The starting design was an antibody Fv set against the ribonuclease P protein component from an unclassified Parcubacteria group organism.

Target, possibly a single domain: MLPKPHRLNRSKDISHVFQKGRSFFTKILGFKVVKNHLGVSRFGIITSIKVEKRATKRNKIKRRIREIIRLKLPDIKEGYDFLIIALPPIVDKNYQEISETIHQILQKLKLLNK

Starting design: VH: EVQLVESGGGLIQPGGSLRLSCAASGLAFDYHDMSWVRQAPGKGLEWVSVINMRGSAEYADSVKGRFTISRDNSKNTLYLQMNSLRAEDTAVYYCARVNIALDSWGQGTLVTVSS VL: DIQMTQSPSSLSASVGDRVTITCQASQDIEDLLNWYQQKPGKAPKLLIYDADSLQTGVPSRFSGSGSGTDFTFTISSLQPEDIATYYCQQDYGDAWTFGQGTRLEIK

Residues are numbered sequentially along each chain. Nothing here was measured: the structures are models, and each change in binding reflects how a structure predictor rated that variant's interface.

Heavy Tyr31 in CDR-H1 lay against target Phe25, Ile85 and Leu87, with heavy His32 also on Phe25. In CDR-H2, heavy Met53 and Arg54 leaned on the target's helical Phe18. In CDR-H3, heavy Asn99 and Ile100 hydrogen-bonded to the backbone of the target strand running from Ser23 to Phe25. Salt bridges joined heavy Asp30 and Asp33 to target Lys50 and Lys32, light Asp50 to target Arg22, and light Asp31 and Asp52 to target Lys110.

## Design 1

Heavy R54Q was predicted to be tolerated, with no real change in binding. Glutamine kept the arginine's packing on target Phe18 and added a hydrogen bond to target Ser15, so the positive charge seemed dispensable. The starting design remained the best so far.

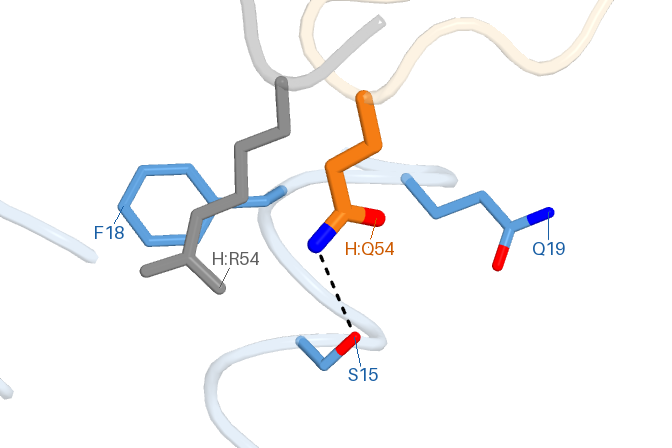
Heavy R54Q beside target Ser15, Phe18 and Gln19, with the old side chain gray, the new one orange and target residues blue. Only one of the repeated predictions is pictured each time, with dashes for its possible hydrogen bonds; some don't hold up in repeat predictions, and the text doesn't count them.

## Design 2

Heavy D30K+Y31Q+M53L+E58K was predicted to bind far worse, and the model could not place it reliably. The swaps reversed the charge facing target Lys50, removed the ring on target Phe25 and reshaped the side chain on target Phe18. Heavy Glu58 had made no lasting contact. Adding lysines against a basic target may have hurt, but no single swap could be blamed.

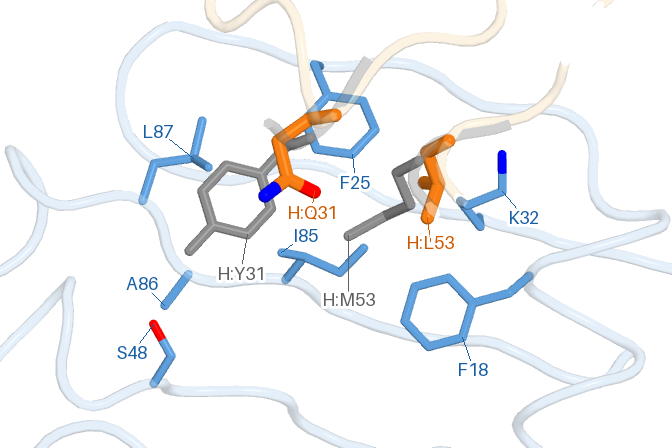
Heavy Y31Q and M53L among target Phe18, Phe25, Lys32, Ile85 and Leu87.

## Design 3

Predicted binding was about level for heavy R54E+S56T with light E30D+Y49H, which was not kept. Heavy Glu54 and Thr56 only grazed the target helix, giving up packing on Phe18 and a hydrogen bond to Gln19. Light His49, in the framework, gained a hydrogen bond to target Lys108, while light residue 30 stayed out of contact. Losses and gains may have cancelled.

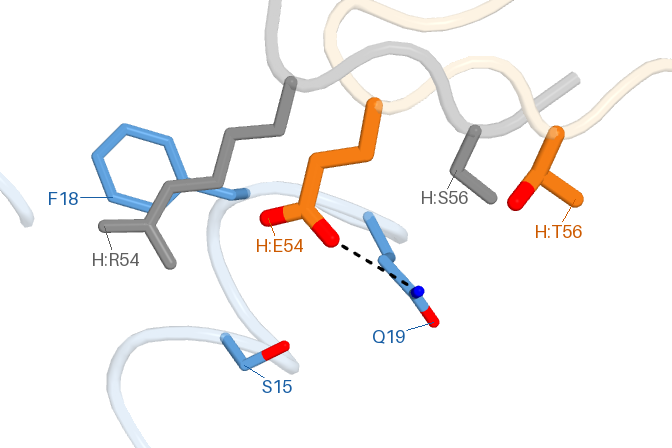
Heavy R54E and S56T near target Ser15, Phe18 and Gln19.

## Design 4

Heavy Y31F was predicted to be neutral and was not carried forward. Phenylalanine covered target Phe25, Ile85 and Leu87 as tyrosine had, suggesting that this greasy patch had little use for the hydroxyl.

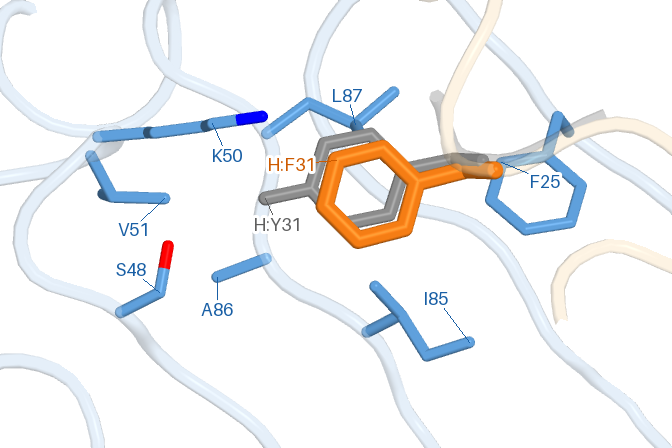
Heavy Y31F against target Phe25, Ile85 and Leu87.

## Design 5

Heavy E58S+I100D with light E30L+Y49S was predicted to be very damaging and gave no dependable pose. Heavy Ile100 had rested on target Phe24 and Leu109, whereas the other swapped residues had made little or no contact. A carboxylate against that hydrophobic surface was the likeliest cause, though it was not tested alone.

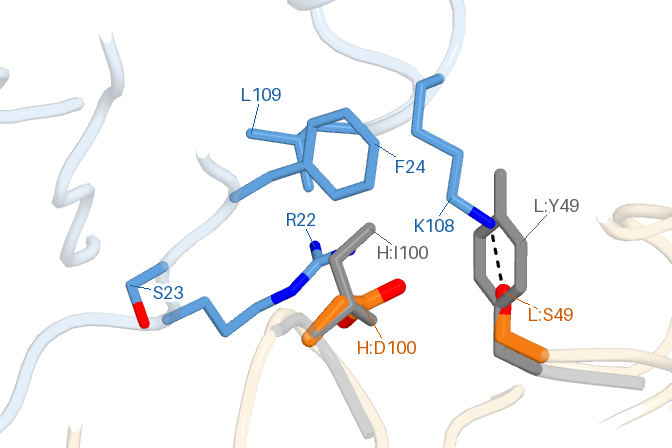
Heavy I100D and light Y49S near target Ser23, Phe24, Lys108 and Leu109.

## Design 6

Heavy R54A was predicted to be tolerated, leaving the best design so far unchanged. Alanine no longer reached target Phe18, so the arginine's packing there had apparently contributed little.

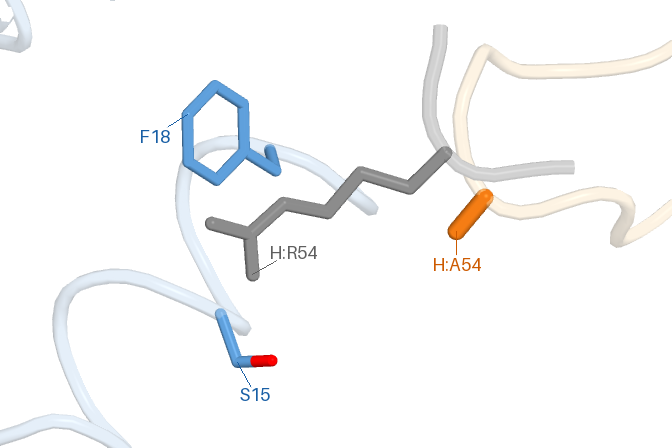
Heavy R54A beside target Ser15 and Phe18.

## Design 7

With light L32I, predicted binding hardly moved, and the swap was dropped. Both isomers only brushed target Arg22 from CDR-L1. A salt bridge appeared between light Asp91 and that arginine without evident benefit.

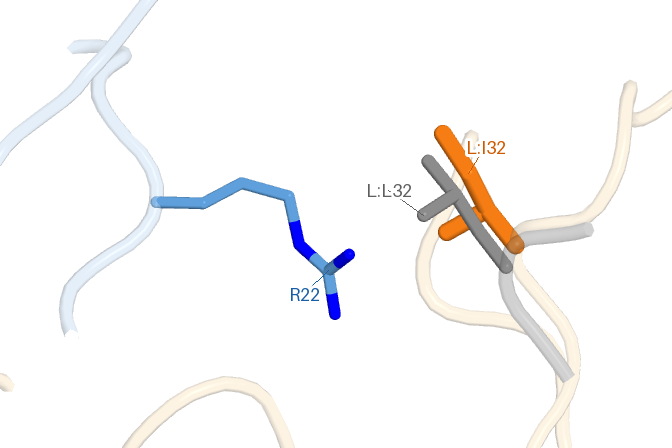
Light L32I next to target Arg22.

## Design 8

Heavy H32Y was predicted to be advantageous and became the best design so far. Tyrosine lay on target Phe25 as histidine had, and its larger ring plausibly covered the phenylalanine better. The neighbours shifted too: heavy Met53 reached target Ile85, and heavy Ala28 eased off target Leu87.

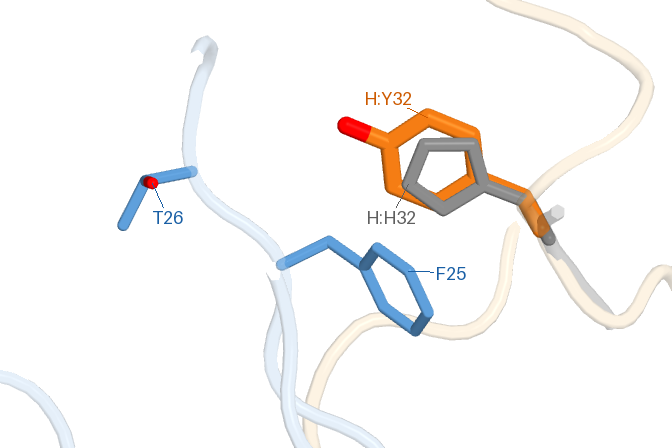
Heavy H32Y with target Phe25 and Thr26.

## Design 9

On the H32Y background, heavy I100L was predicted to bind about equally and was not adopted. Leucine preserved the backbone hydrogen bond with target Ser23 and the packing on target Phe24 and Leu109. Either aliphatic shape seemed to fit.

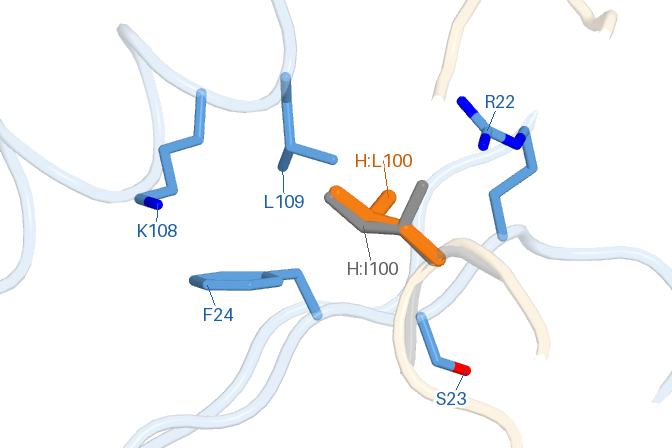
Heavy I100L by target Ser23, Phe24 and Leu109.

## Design 10

Far worse binding was predicted for heavy Y31Q+R54S+N99E with light D31K, whose placement was uncertain. Heavy Tyr31 lost its ring, and heavy Asn99 lost the amide suited to bonding with the target Phe25 backbone. Light residue 31 turned positive where it had paired with target Lys110. Any of these could have mattered, and shortening heavy Arg54 was the weakest suspect, given the alanine result.

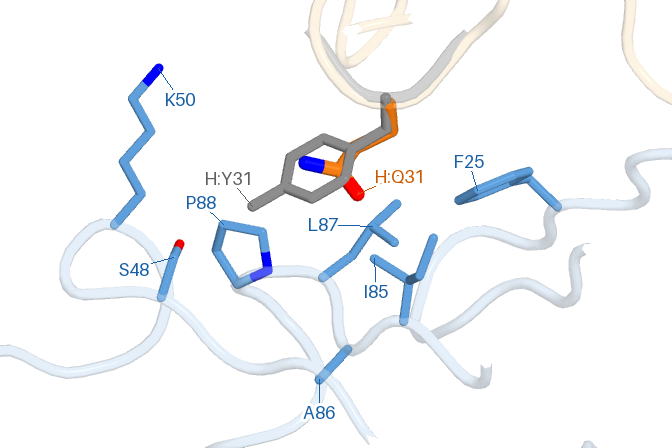
Heavy Y31Q, with the variant laid onto the earlier design's pose, near target Phe25, Ile85, Leu87 and Pro88.

## Design 11

Heavy A28T+Y31V+N52W+N99T was predicted to be severely damaging, with no trustworthy binding mode. Heavy Ala28 had been marginal, but heavy Tyr31 had spanned target Phe25, Ile85, Leu87 and Pro88, a wide area for valine. Heavy Asn52 and Asn99 had bonded to the backbone of target Phe18 and Phe25, respectively. The effects could not be separated.

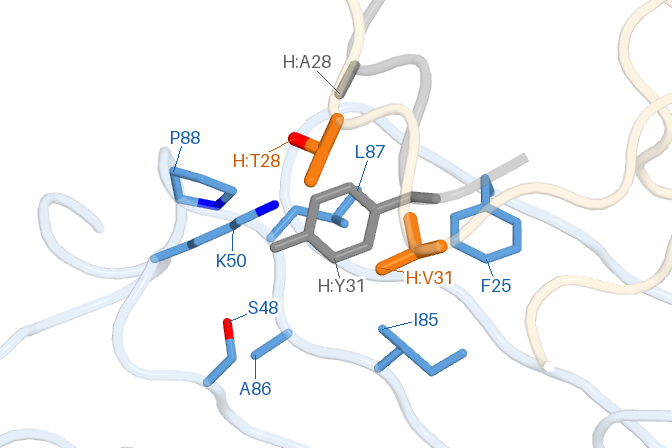
Heavy Y31V and A28T near target Phe25, Ile85, Leu87 and Pro88.

## Design 12

Heavy M53F alone was predicted to bind much worse, and no reliable complex emerged. Methionine had fitted among target Phe18, Lys32 and Ile85. A rigid ring probably could not follow the same path as that slim, flexible chain.

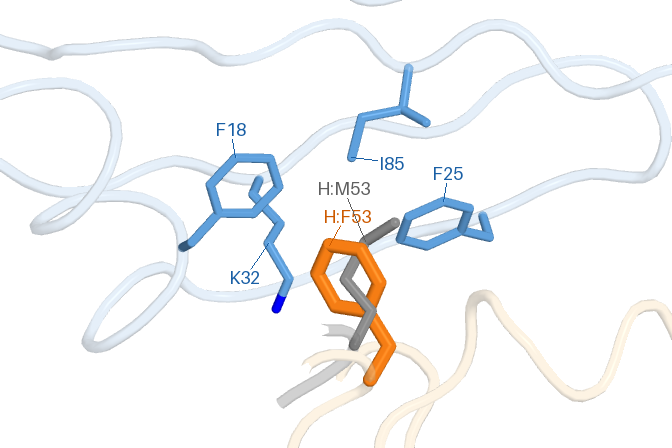
Heavy M53F among target Phe18, Phe25, Lys32 and Ile85.

## Design 13

Heavy R54Y was predicted to be highly damaging, although tyrosine still packed on target Phe18. Heavy Asn52 lost its bond to the Phe18 backbone and heavy Met53 left target Ile85. New hydrogen bonds to target Gln19 and renewed packing on target Leu87 did not compensate. Since glutamine and alanine had been tolerated in the starting design, the bulky ring may have displaced CDR-H2.

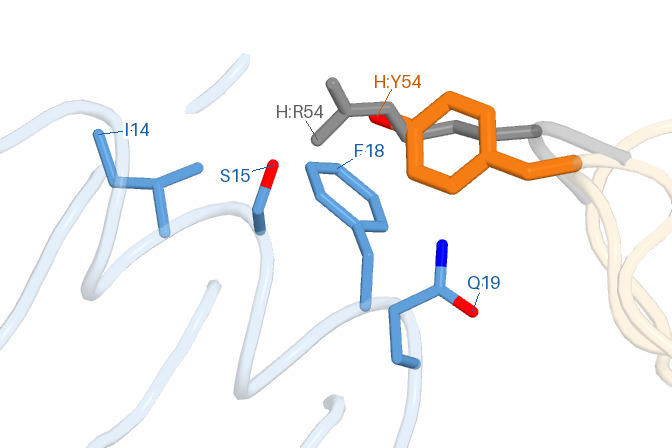
Heavy R54Y beside target Ile14, Ser15, Phe18 and Gln19.

## Design 14

The prediction for heavy N99L was far worse binding, without a settled pose. Asparagine had packed on target Phe24 while hydrogen-bonding to the target Phe25 backbone. Leucine is similar in size but has no polar side-chain group, which suggested that this bond helped anchor CDR-H3.

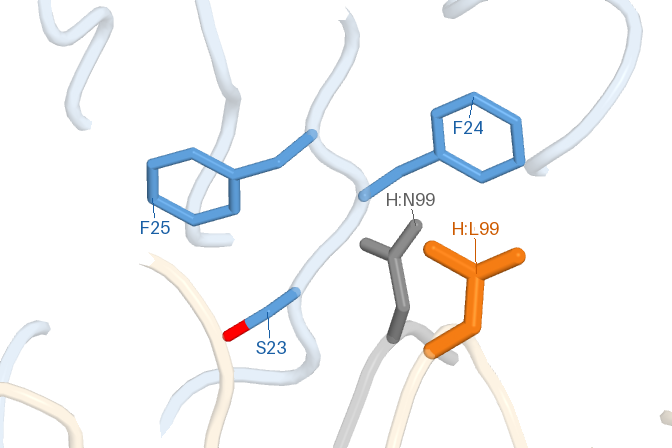
Heavy N99L along target Ser23, Phe24 and Phe25.

## Design 15

Light D94Y was predicted to bind better and joined heavy H32Y in the best design so far. In CDR-L3, a salt bridge with target Lys20 gave way to tyrosine packing on the same lysine. A ring against lysine's long hydrocarbon stem may have been worth more than an ion pair competing with water.

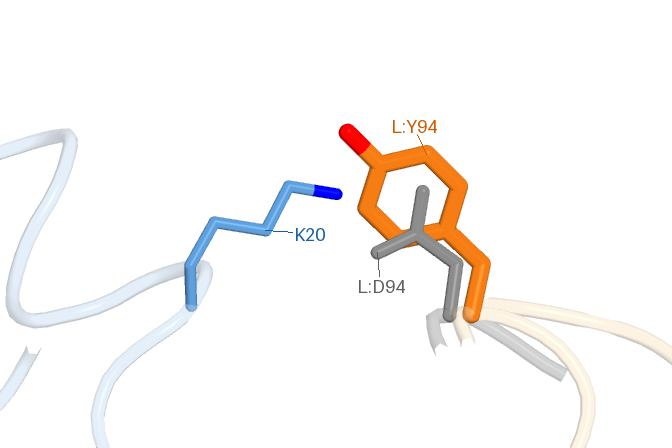
Light D94Y against target Lys20.

## Design 16

Heavy I100L with light D31F+D91N+A95P was predicted to be advantageous, and the whole set was carried forward. Light Phe31 traded a salt bridge with target Lys110 for packing on both Arg22 and Lys110. Heavy Leu100 kept its hold on target Ser23 and Phe24 but left Leu109. Light residues 91 and 95 had no stable contact before or after.

Elsewhere, heavy Asn52, Ala57 and Glu58 gained contacts with target Gln19. I100L alone had been neutral, which pointed toward the light swaps without singling one out.

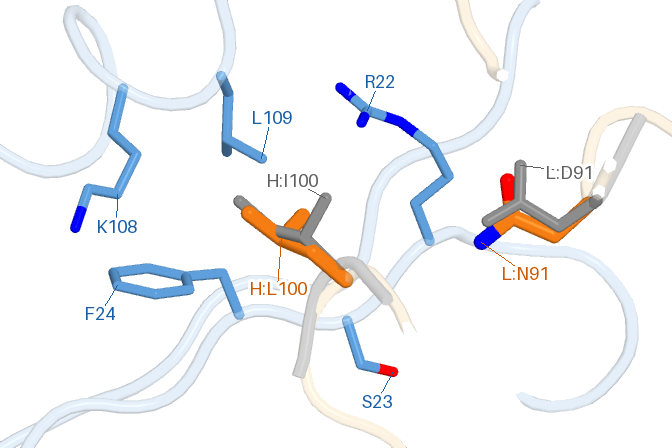
Heavy I100L and light D91N near target Arg22, Ser23, Phe24 and Leu109.

## Design 17

Heavy S56T was predicted to be tolerated but brought no gain and was set aside. Threonine packed on target Gln19, which serine had only skimmed. That was perhaps offset by heavy Asn52 and Ala57 losing their hydrogen bonds to the same glutamine.

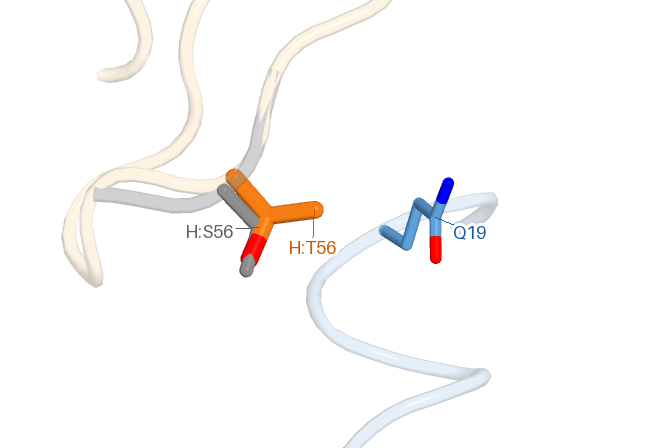
Heavy S56T next to target Gln19.

## Design 18

Heavy Y32V was predicted to bind far worse. Valine still touched target Phe25, but heavy Tyr31 lost target Pro88, heavy Met53 lost target Ile85, and heavy Asn52 lost its bond to the target Phe18 backbone. Regained packing on target Leu87 and Leu109 did not make up for it. With tyrosine also ahead of histidine, a large ring here seemed to help seat the neighbouring residues.

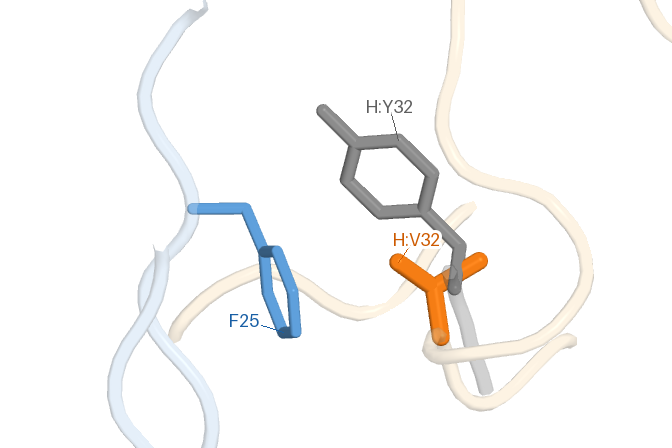
Heavy Y32V against target Phe25.

## What the predictions favored

Design 16 was the best overall, carrying heavy H32Y+I100L and light D31F+D91N+D94Y+A95P. It was predicted to bind far better than the start, with a confidently modelled interface.

Final design: VH: EVQLVESGGGLIQPGGSLRLSCAASGLAFDYYDMSWVRQAPGKGLEWVSVINMRGSAEYADSVKGRFTISRDNSKNTLYLQMNSLRAEDTAVYYCARVNLALDSWGQGTLVTVSS VL: DIQMTQSPSSLSASVGDRVTITCQASQDIEFLLNWYQQKPGKAPKLLIYDADSLQTGVPSRFSGSGSGTDFTFTISSLQPEDIATYYCQQNYGYPWTFGQGTRLEIK

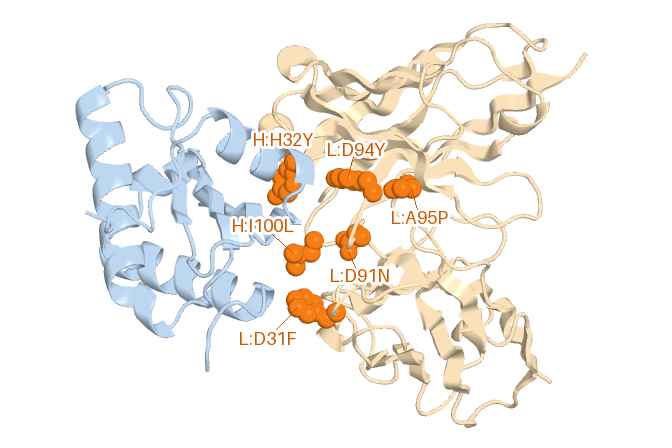
The whole final complex, with the target pale blue, the binder pale orange and side chains that differ from the start as orange spheres.

The predictions favored aromatic cover for target Phe25 and its hydrophobic neighbours: tyrosine or phenylalanine at heavy 31 and tyrosine at heavy 32. They favored flexible methionine at heavy 53, between target Phe18, Lys32 and Ile85. Along the target's Ser23 to Phe25 strand, heavy 99 suited a hydrogen-bonding asparagine and heavy 100 an isoleucine or leucine.

The target's basic residues accepted two kinds of partner. Aspartates at heavy 30 and 33 and light 50 and 52 formed salt bridges in both the starting and final models, though none was tested alone. Tyrosine outperformed aspartate at light 94, and phenylalanine at light 31 belonged to an improved combination. Heavy 54 and 56 and light 32 allowed modest changes with little predicted effect.

The clearest things to avoid were valine at heavy 32, phenylalanine at heavy 53, tyrosine at heavy 54 and leucine at heavy 99. Removing the ring at heavy 31, charging heavy 100 or facing target lysines with more lysine also looked unfavorable, but only on the evidence of combined swaps.